# Side-chain changes in a nanobody modelled against a TPM domain

## The starting interface

The starting design was a 112-residue nanobody (VHH), positioned over a largely helical surface of a TPM domain-containing protein from a Saprospiraceae bacterium. All structures and binding outcomes here came from computation, and none was measured.

Target sequence: MYRFFSKAEEDIIIRAIRRVEKNSECEFRVHVDFADPHVSPIDAAIKAFNKLQMQYTRYRNGVLILILPERNEYAIIGDIGINSKVSSHYWNDVYDLMKAYYVDGRYVLGTVEAIEMIGLELVKYFPSERDHNELPDEISYTRK

Starting nanobody: EVQLVESGGGLVQAGGSLRLSCVASGIILGDGFAAWYRQPPGNERDWVATILGRHTKYADSVKGRFTVSRDNAKNTLYLQMNSLEPEDTATYYCWDIDNKIWGQGTLVTVSS

The predicted pose of the binder on its target:
Amino acid sequence: MYRFFSKAEEDIIIRAIRRVEKNSECEFRVHVDFADPHVSPIDAAIKAFNKLQMQYTRYRNGVLILILPERNEYAIIGDIGINSKVSSHYWNDVYDLMKAYYVDGRYVLGTVEAIEMIGLELVKYFPSERDHNELPDEISYTRK
Amino acid sequence: EVQLVESGGGLVQAGGSLRLSCVASGIILGDGFAAWYRQPPGNERDWVATILGRHTKYADSVKGRFTVSRDNAKNTLYLQMNSLEPEDTATYYCWDIDNKIWGQGTLVTVSS
């Protein structure tokens, strides 16, 4: 089965996600979609978010990074809880950060930078109370 | 033995500058999650700044005046404090968020 990230690359990204989720009460996902939905990247991200059931968080603070490799596109969305804490331009700022890496083919670094930038907000606004059981995260894929 | 040790505190006049250091031993800070807090006399410990990787976030009361940074070769976290005001008087602590370890604190006193 084809993967966009190698196993070593996935481990780097998963470690970044785990660090954020260990220190905050949130759900953070990276999703890679090899299907070709004829919708905007934002609409594709919303569909993936709902399909992954990411709305079911205590604080409505799920965050999804969607990568569309066959379209050379990506999107970032957050649920209403985190959107109430950040500026109206915040997700555009995250997008621009990722673009600086993605145009050079540095997908792992761009994804990690985005996770870390968003992680500062999640830890500030949704700090972990104490040692909650966080489930292992994986990069999820939609395959054809 | 794991510890964080702050230094660089002291007495400074308003408008002055100080640089605080937090040296880790027994762990490697790396590019991980770390923060600075401060406790004004008789008050609760207040958040000052957080760093993860290259990304930083500051409390509104210190934005533009304080800068957090690190030097991984020295296993050290820094807080550069400029344009100090009497309200900045506090004991300053570093906090390794990933390992849940507090430093011992260093006192900063800003006089008029």
């Amino acid at each position: 089965m084809y993967r966009f990230f190698s196993k070593a690359e996935e481990d780097i990204i998963i470690r970044a996600i785990r660090r954020v989720e260990k220190n905050s009460e949130c759900e953070f996902r990276v999703h890679v979609d090899f299907a070709d939905p004829h919708v905007s990247p934002i609409d594709a991200a919303i569909k993936a978010f709902n399909k992954l059931q990411m709305q079911y968080t205590r604080y409505r603070n799920g965050v999804l990074i969607l990568i569309l490799p066959e379209r050379n596109e990506y999107a970032i969305i957050g649920d209403i809880g985190i959107n109430s804490k950040v500026s109206s331009h915040y997700w555009n700022d995250v997008y621009d950060l990722m673009k600086a890496y993605y145009v050079d083919g540095r997908y792992v670094l761009g994804t990690v930078e985005a996770i870390e930038m968003i992680g500062l907000e999640l830890v500030k606004y949704f700090p972990s109370e104490r040692d909650h059981n966080e489930l292992p995260d994986e990069i999820s894929y939609t395959r054809k | 033995e794991v510890q964080l040790v702050e230094s660089g505190g002291g007495l400074v006049q308003a408008g002055g500058s100080l640089r605080l250091s937090c040296v880790a031993s027994g762990i490697i800070l790396g590019d991980g999650f770390a923060a600075w807090y401060r406790q004004p006399p008789g008050n609760e410990r207040d958040w000052v700044a957080t760093i993860l990787g290259r990304h930083t976030k500051y409390a509104d009361s210190v934005k533009g005046r304080f800068t957090v940074s690190r030097d991984n070769a020295k296993n050290t976290l820094y807080l550069q404090m400029n344009s100090l005001e009497p309200e900045d008087t506090a004991t300053y602590y570093c906090w390794d968020i990933d390992n849940k370890i507090w430093g011992q604190g260093t006192l900063v006193t800003v006089s008029s």

Numbering is sequential along each chain and follows no antibody scheme. In CDR1, Phe33 lay against target Arg19, Leu120 and Val123. In CDR2, Thr50, Leu52, His55 and Lys57 surrounded target Leu120, with His55 hydrogen-bonded to target Glu113 and Lys57 salt-bridged to target Glu121. Framework Trp47 rested on target Lys124. CDR3 met target Asn23 through Ile97, Asp98 and Lys100, and Asp98 also paired with target Arg19.

All changes were made in the nanobody. Each mutant was built on and compared with the parent sequence, the best design up to that point.

## CDR2 and target Glu113 and Glu116

Gly53Arg replaced a glycine that only grazed target Glu116. Predicted affinity rose, and this mutant became the parent sequence. Arg53 formed salt bridges with target Glu113 and Glu116, which probably outweighed the loss of packing between Leu52 and target Leu120 and between His55 and target Leu97.

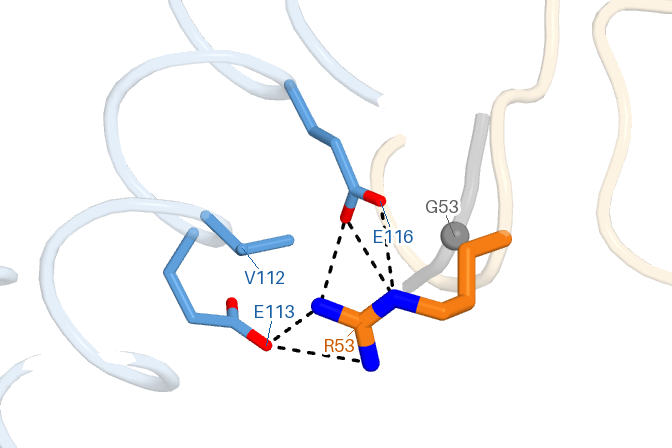
Gly53Arg near target Val112, Glu113 and Glu116, with the old side chain gray, the new one orange and target residues blue. The close-ups each come from a single predicted structure, whose polar contacts are dashed; the text counts only contacts that most of the models share.

Leu52Phe enlarged a side chain that packed against target Glu116. Predicted binding was much weaker, and leucine stayed. The ring touched target Arg19 as well as Glu116, but Arg53 lost its bridge to target Glu113, suggesting that the extra bulk disturbed the neighboring charge pair.

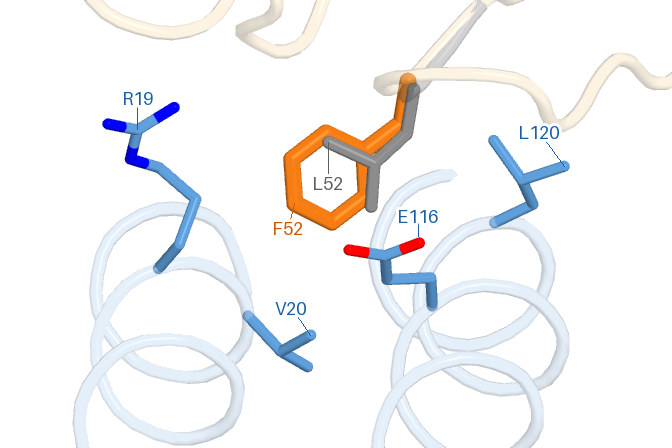
Leu52Phe beside target Arg19, Val20, Glu116 and Leu120.

Arg53His and His55Asn were made together. Arg53 had bridged both target glutamates, while His55 had hydrogen-bonded to target Glu113 and lain against Glu113, Glu116, Met117 and Leu120. By the model, the mutant was far less likely to bind, and it was dropped. His53 hydrogen-bonded to target Glu116, and Asn55 to both glutamates, but the salt bridges and the contact with target Met117 were gone. Neutral hydrogen bonds may have been a poor substitute for either.

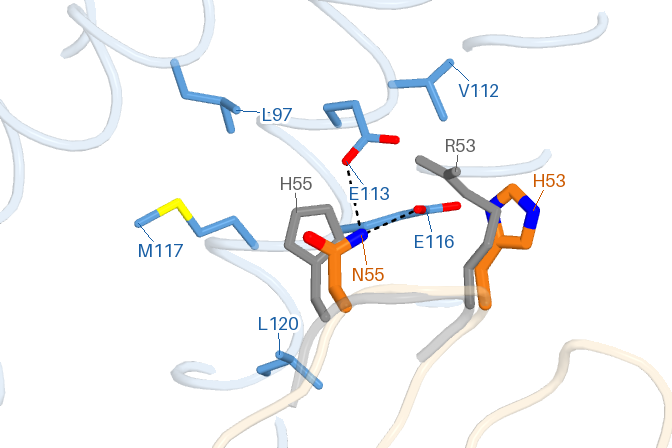
Arg53His and His55Asn among target Leu97, Val112, Glu113, Glu116, Met117 and Leu120.

## The CDR loops along the target helices

Ile28Thr altered a CDR1 residue with no persistent target contact, and the accompanying Thr56Val a CDR2 residue that just brushed target Leu120. The mutant outperformed the parent sequence in silico and replaced it. Thr28 still stood clear and Val56 still only brushed that leucine, so the contacts did not explain the gain.

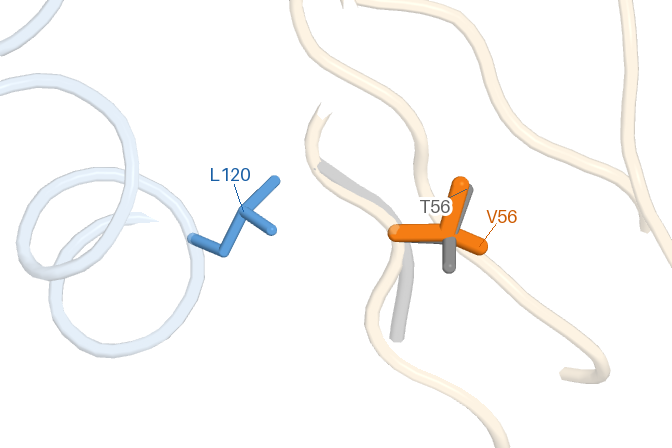
Thr56Val next to target Leu120.

Phe33Leu was combined with Asp98Lys. Phe33 had covered target Arg19, Val20, Asn23, Gly119, Leu120 and Val123. Asp98 had paired with target Arg19 and hydrogen-bonded to Asn23 and, through backbone, to Lys22. Predicted affinity fell steeply, and neither change was kept. The mutant could not be placed reliably on the target. A smaller side chain on the broad patch and a positive charge facing target Arg19 were both plausible causes.

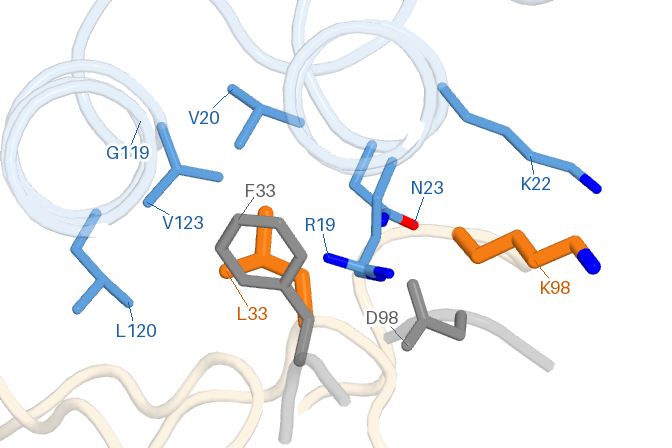
Phe33Leu and Asp98Lys with target Arg19, Val20, Lys22, Asn23, Gly119, Leu120 and Val123.

Arg54Asp and His55Tyr changed adjacent CDR2 residues. Arg54 had formed a salt bridge with target Glu113, and His55 had hydrogen-bonded to that glutamate while packing on target Glu116, Met117 and Leu120. The mutant underperformed badly in silico and was set aside. Asp54 made no lasting contact, as might be expected of an acid near an acidic surface. Tyr55 kept the hydrogen bond but no longer reached target Met117.

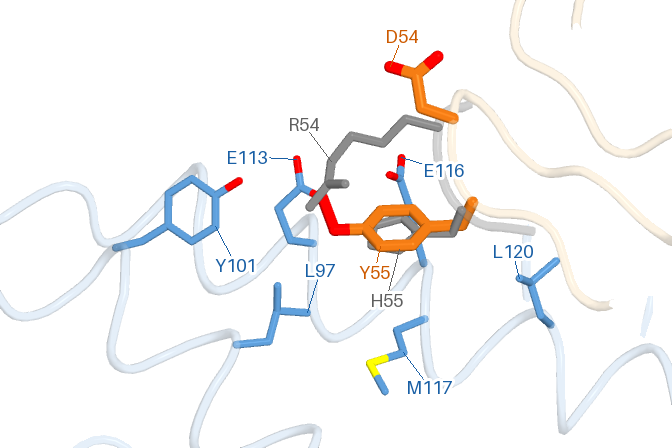
Arg54Asp and His55Tyr near target Leu97, Tyr101, Glu113, Glu116, Met117 and Leu120.

Arg54Thr with His55Phe replaced the same two partners of target Glu113. Predicted binding was far weaker, leaving the parent sequence in place. Thr54 sat free of the target. Phe55 packed against target Leu97, Glu113, Glu116, Met117 and Leu120, but could not hydrogen-bond. Broader packing apparently did not repay the lost polar contacts. Both mutants at this pair lacked the Arg54 bridge, so that loss alone might have explained them.

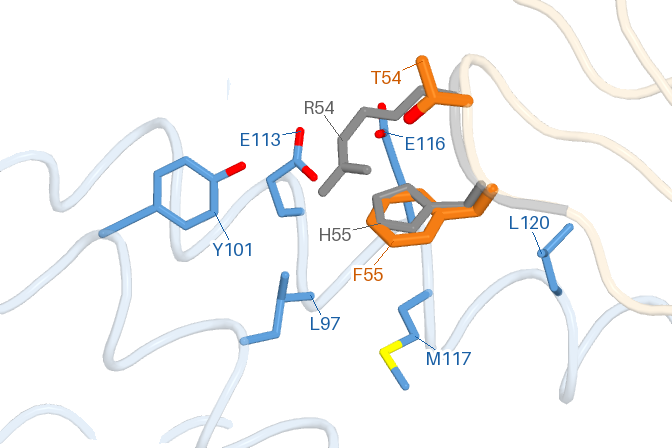
Arg54Thr and His55Phe near target Leu97, Tyr101, Glu113, Glu116, Met117 and Leu120.

## CDR1 and CDR3 around target Arg19 and Asn23

Ala34Val changed a CDR1 residue that did not engage the target, while Asp98Glu lengthened the acid that contacted target Arg19, Lys22 and Asn23. The model rated this mutant more likely to bind, and both changes entered the parent sequence. Val34 made no stable contact. Glu98 gave up the hydrogen bonds to target Lys22 and Asn23, but kept the bridge to Arg19 and also packed against it. Leu52 gained target Arg19 and Leu120, Arg54 gained a hydrogen bond to target Tyr101, and His55 left target Leu120. The binder may have settled into a better fit, although neither change could be credited alone.

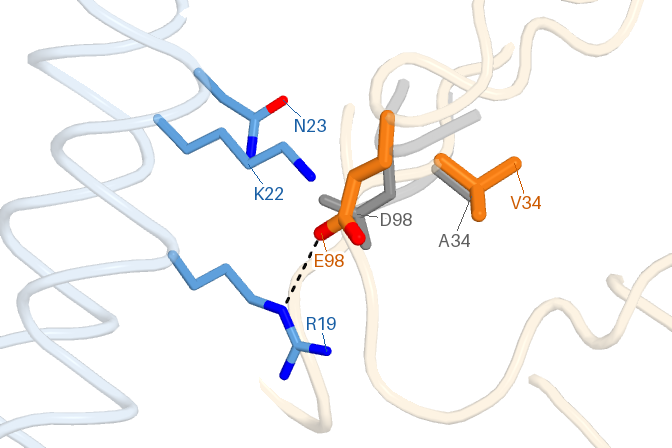
Ala34Val and Asp98Glu with target Arg19, Lys22 and Asn23.

In CDR3, Ile97Phe was paired with Lys100Thr. Ile97 had rested on target Asn23 and Val123, and Lys100 had lightly touched target Ser128 and Asp131. Predicted affinity dropped sharply, and the pair was discarded. Phe97 kept the same partners, whereas Thr100 had none. Framework Tyr37 and Trp47 picked up target Tyr125, but Trp47 lost target Lys124, Phe33 lost target Gly119 and His55 stopped packing on target Glu116. The ring may have tilted the binder, or the lysine's charge may have been missed.

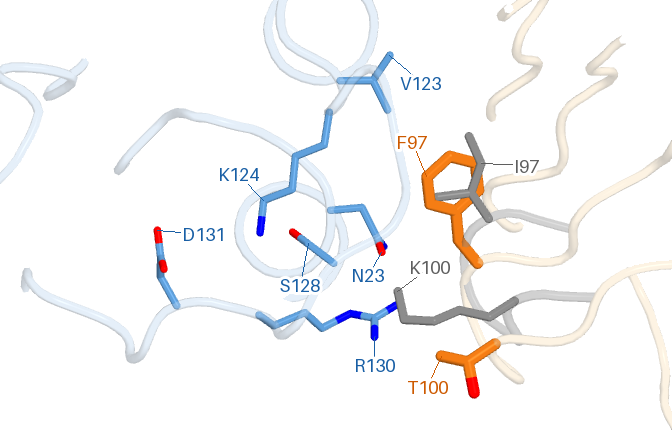
Ile97Phe and Lys100Thr near target Asn23, Val123, Lys124, Ser128, Arg130 and Asp131.

Gly32Asp put an acid in place of a CDR1 glycine that barely reached target Arg19. The mutant underperformed in silico, so glycine was retained. Asp32 formed no steady contact, even with that arginine, while His55 regained target Leu120. The contacts offered no clear cause, though the loop may have needed glycine's backbone freedom.

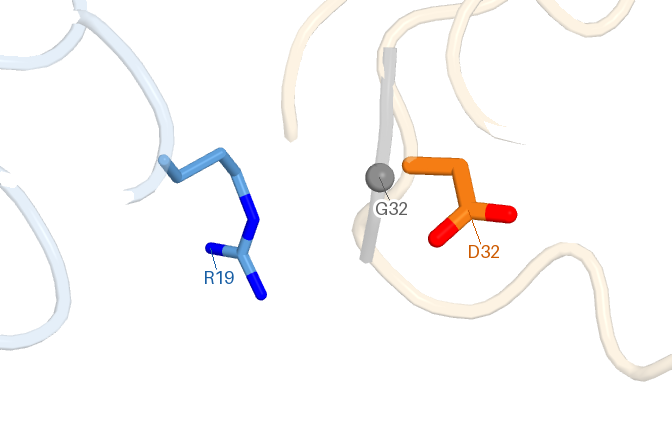
Gly32Asp beside target Arg19.

Phe33Ile and Lys100Asn replaced the ring spanning the target's two helices and the lysine near target Ser128 and Asp131. Predicted binding weakened greatly, and neither was adopted. Ile33 held target Arg19, Asn23 and Val123 but missed Val20, Gly119 and Leu120, and Asn100 only skimmed target Arg130. Ile97 and Glu98 also lost their packing. The Asp31 backbone bonded to target Arg19 and His55 touched target Leu120, but these gains seemingly could not offset the poorer coverage.

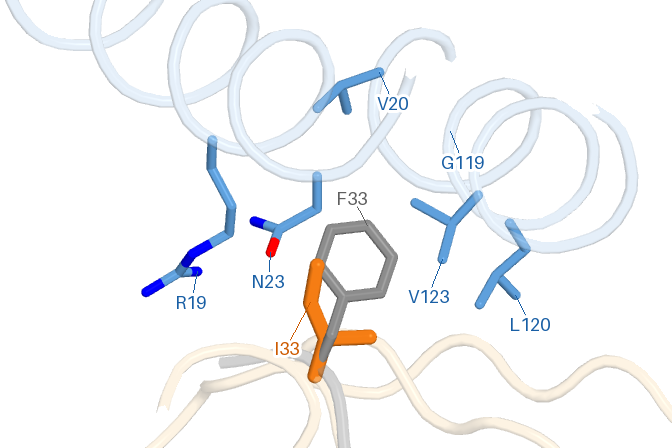
Phe33Ile against target Arg19, Val20, Asn23, Gly119, Leu120 and Val123.

## Contacts across the three loops

Phe33Met exchanged the same ring for a flexible chain, alongside His55Asn at the residue that bonded to target Glu113 and packed on Glu116 and Met117. This mutant was much less likely to bind, according to the model, and was not taken forward. Met33 reached only target Asn23 and Val123. Asn55 hydrogen-bonded to target Glu113 and Glu116 but packed on nothing. Lost surface contact at either position could have been responsible.

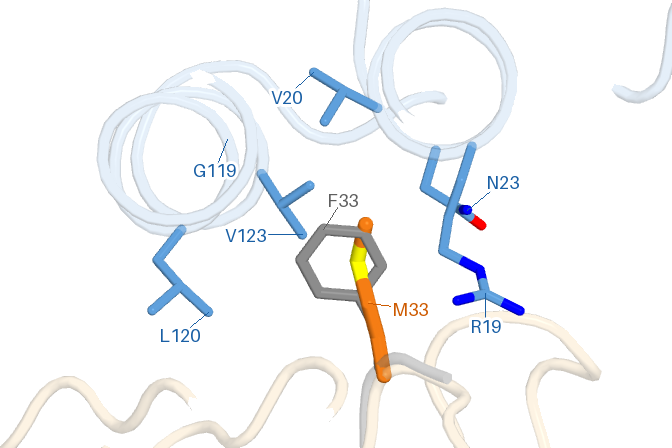
Phe33Met against target Arg19, Val20, Asn23, Gly119, Leu120 and Val123.

Asp31Trp and Lys100Leu made two peripheral charged residues hydrophobic. Asp31 had been in slight contact with target Arg19, and Lys100 with target Ser128 and Asp131. Predicted affinity fell far below that of the parent sequence, which was kept. No dependable binding pose emerged, so the cause was uncertain. Tryptophan may have crowded the rim, or the lysine may have mattered more than its light contacts implied.

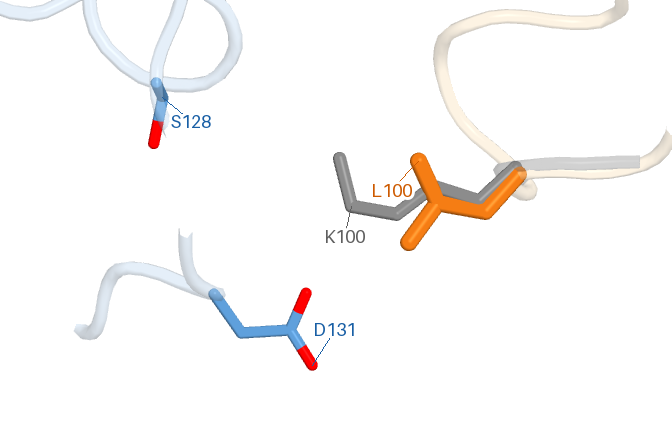
Lys100Leu near target Ser128 and Asp131, with the mutant superimposed on the parent sequence's pose.

Ile51Thr changed a CDR2 residue at the edge of target Leu120, and Ile97Leu reshaped the CDR3 side chain lying on target Asn23 and Val123. Predicted binding was essentially unchanged, and the parent sequence stood. Both new residues kept their predecessors' contacts, which suggested that position 97 accepted another aliphatic side chain of the same size.

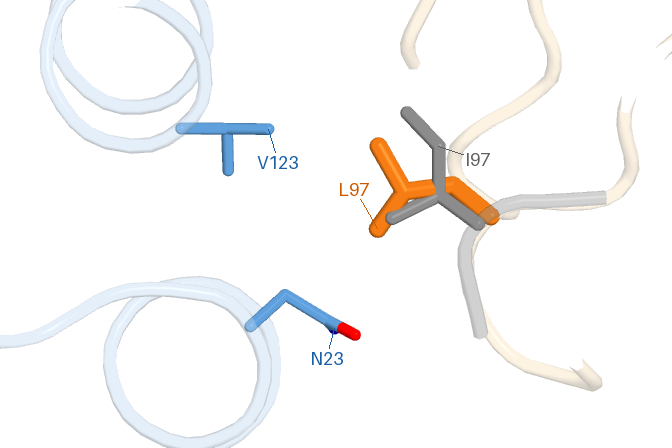
The nanobody's Ile97Leu beside target Asn23 and Val123.

Leu52Gly and Arg53Gly removed side chains from CDR2. Leu52 had packed on target Arg19, Glu116 and Leu120, and Arg53 had bridged target Glu113 and Glu116. The mutant fell far behind in silico and was not kept. Both glycines barely met the target. His55 gained target Leu97 and a bond to the Glu113 backbone, while Glu98 abandoned target Arg19 for Lys22. Stripping the loop probably cost both its own contacts and the alignment of CDR3.

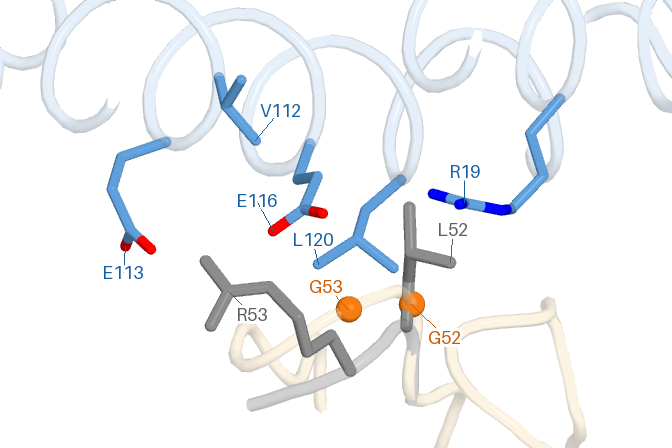
Leu52Gly and Arg53Gly with target Arg19, Val112, Glu113, Glu116 and Leu120.

## The interface as a whole

The best design carried Ile28Thr, Ala34Val, Gly53Arg, Thr56Val and Asp98Glu. Its predicted binding was much stronger than that of the starting nanobody, and its interface was modelled with confidence.

Final nanobody: EVQLVESGGGLVQAGGSLRLSCVASGITLGDGFVAWYRQPPGNERDWVATILRRHVKYADSVKGRFTVSRDNAKNTLYLQMNSLEPEDTATYYCWDIENKIWGQGTLVTVSS

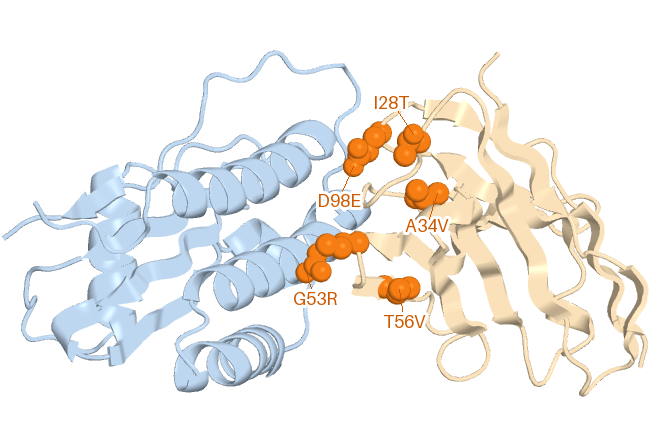
The whole final complex, with the target pale blue, the binder pale orange and side chains that differ from the start as orange spheres.

The predictions favored a hydrophobic center flanked by complementary charges. At the center, they preferred phenylalanine at binder position 33, spanning target Val20, Leu120 and Val123, with leucine at 52 and isoleucine or leucine at 97. Facing target Glu113 and Glu116, they favored arginines at 53 and 54, and a histidine at 55 that could both hydrogen-bond and pack. Facing target Arg19, they favored an acid at 98, glutamate in the best design. Trp47, Thr50 and Lys57 completed the interface around target Leu120, Glu121 and Lys124, but were never varied.

The predictions argued against aliphatic replacements for Phe33, rings at 52 or 97, an acid at 32, replacing His55, and removing or reversing the charges at 53, 54, 98 and 100. Only the preferences at 32, 52 and 53 rested on single changes, and the others were inferred from pairs.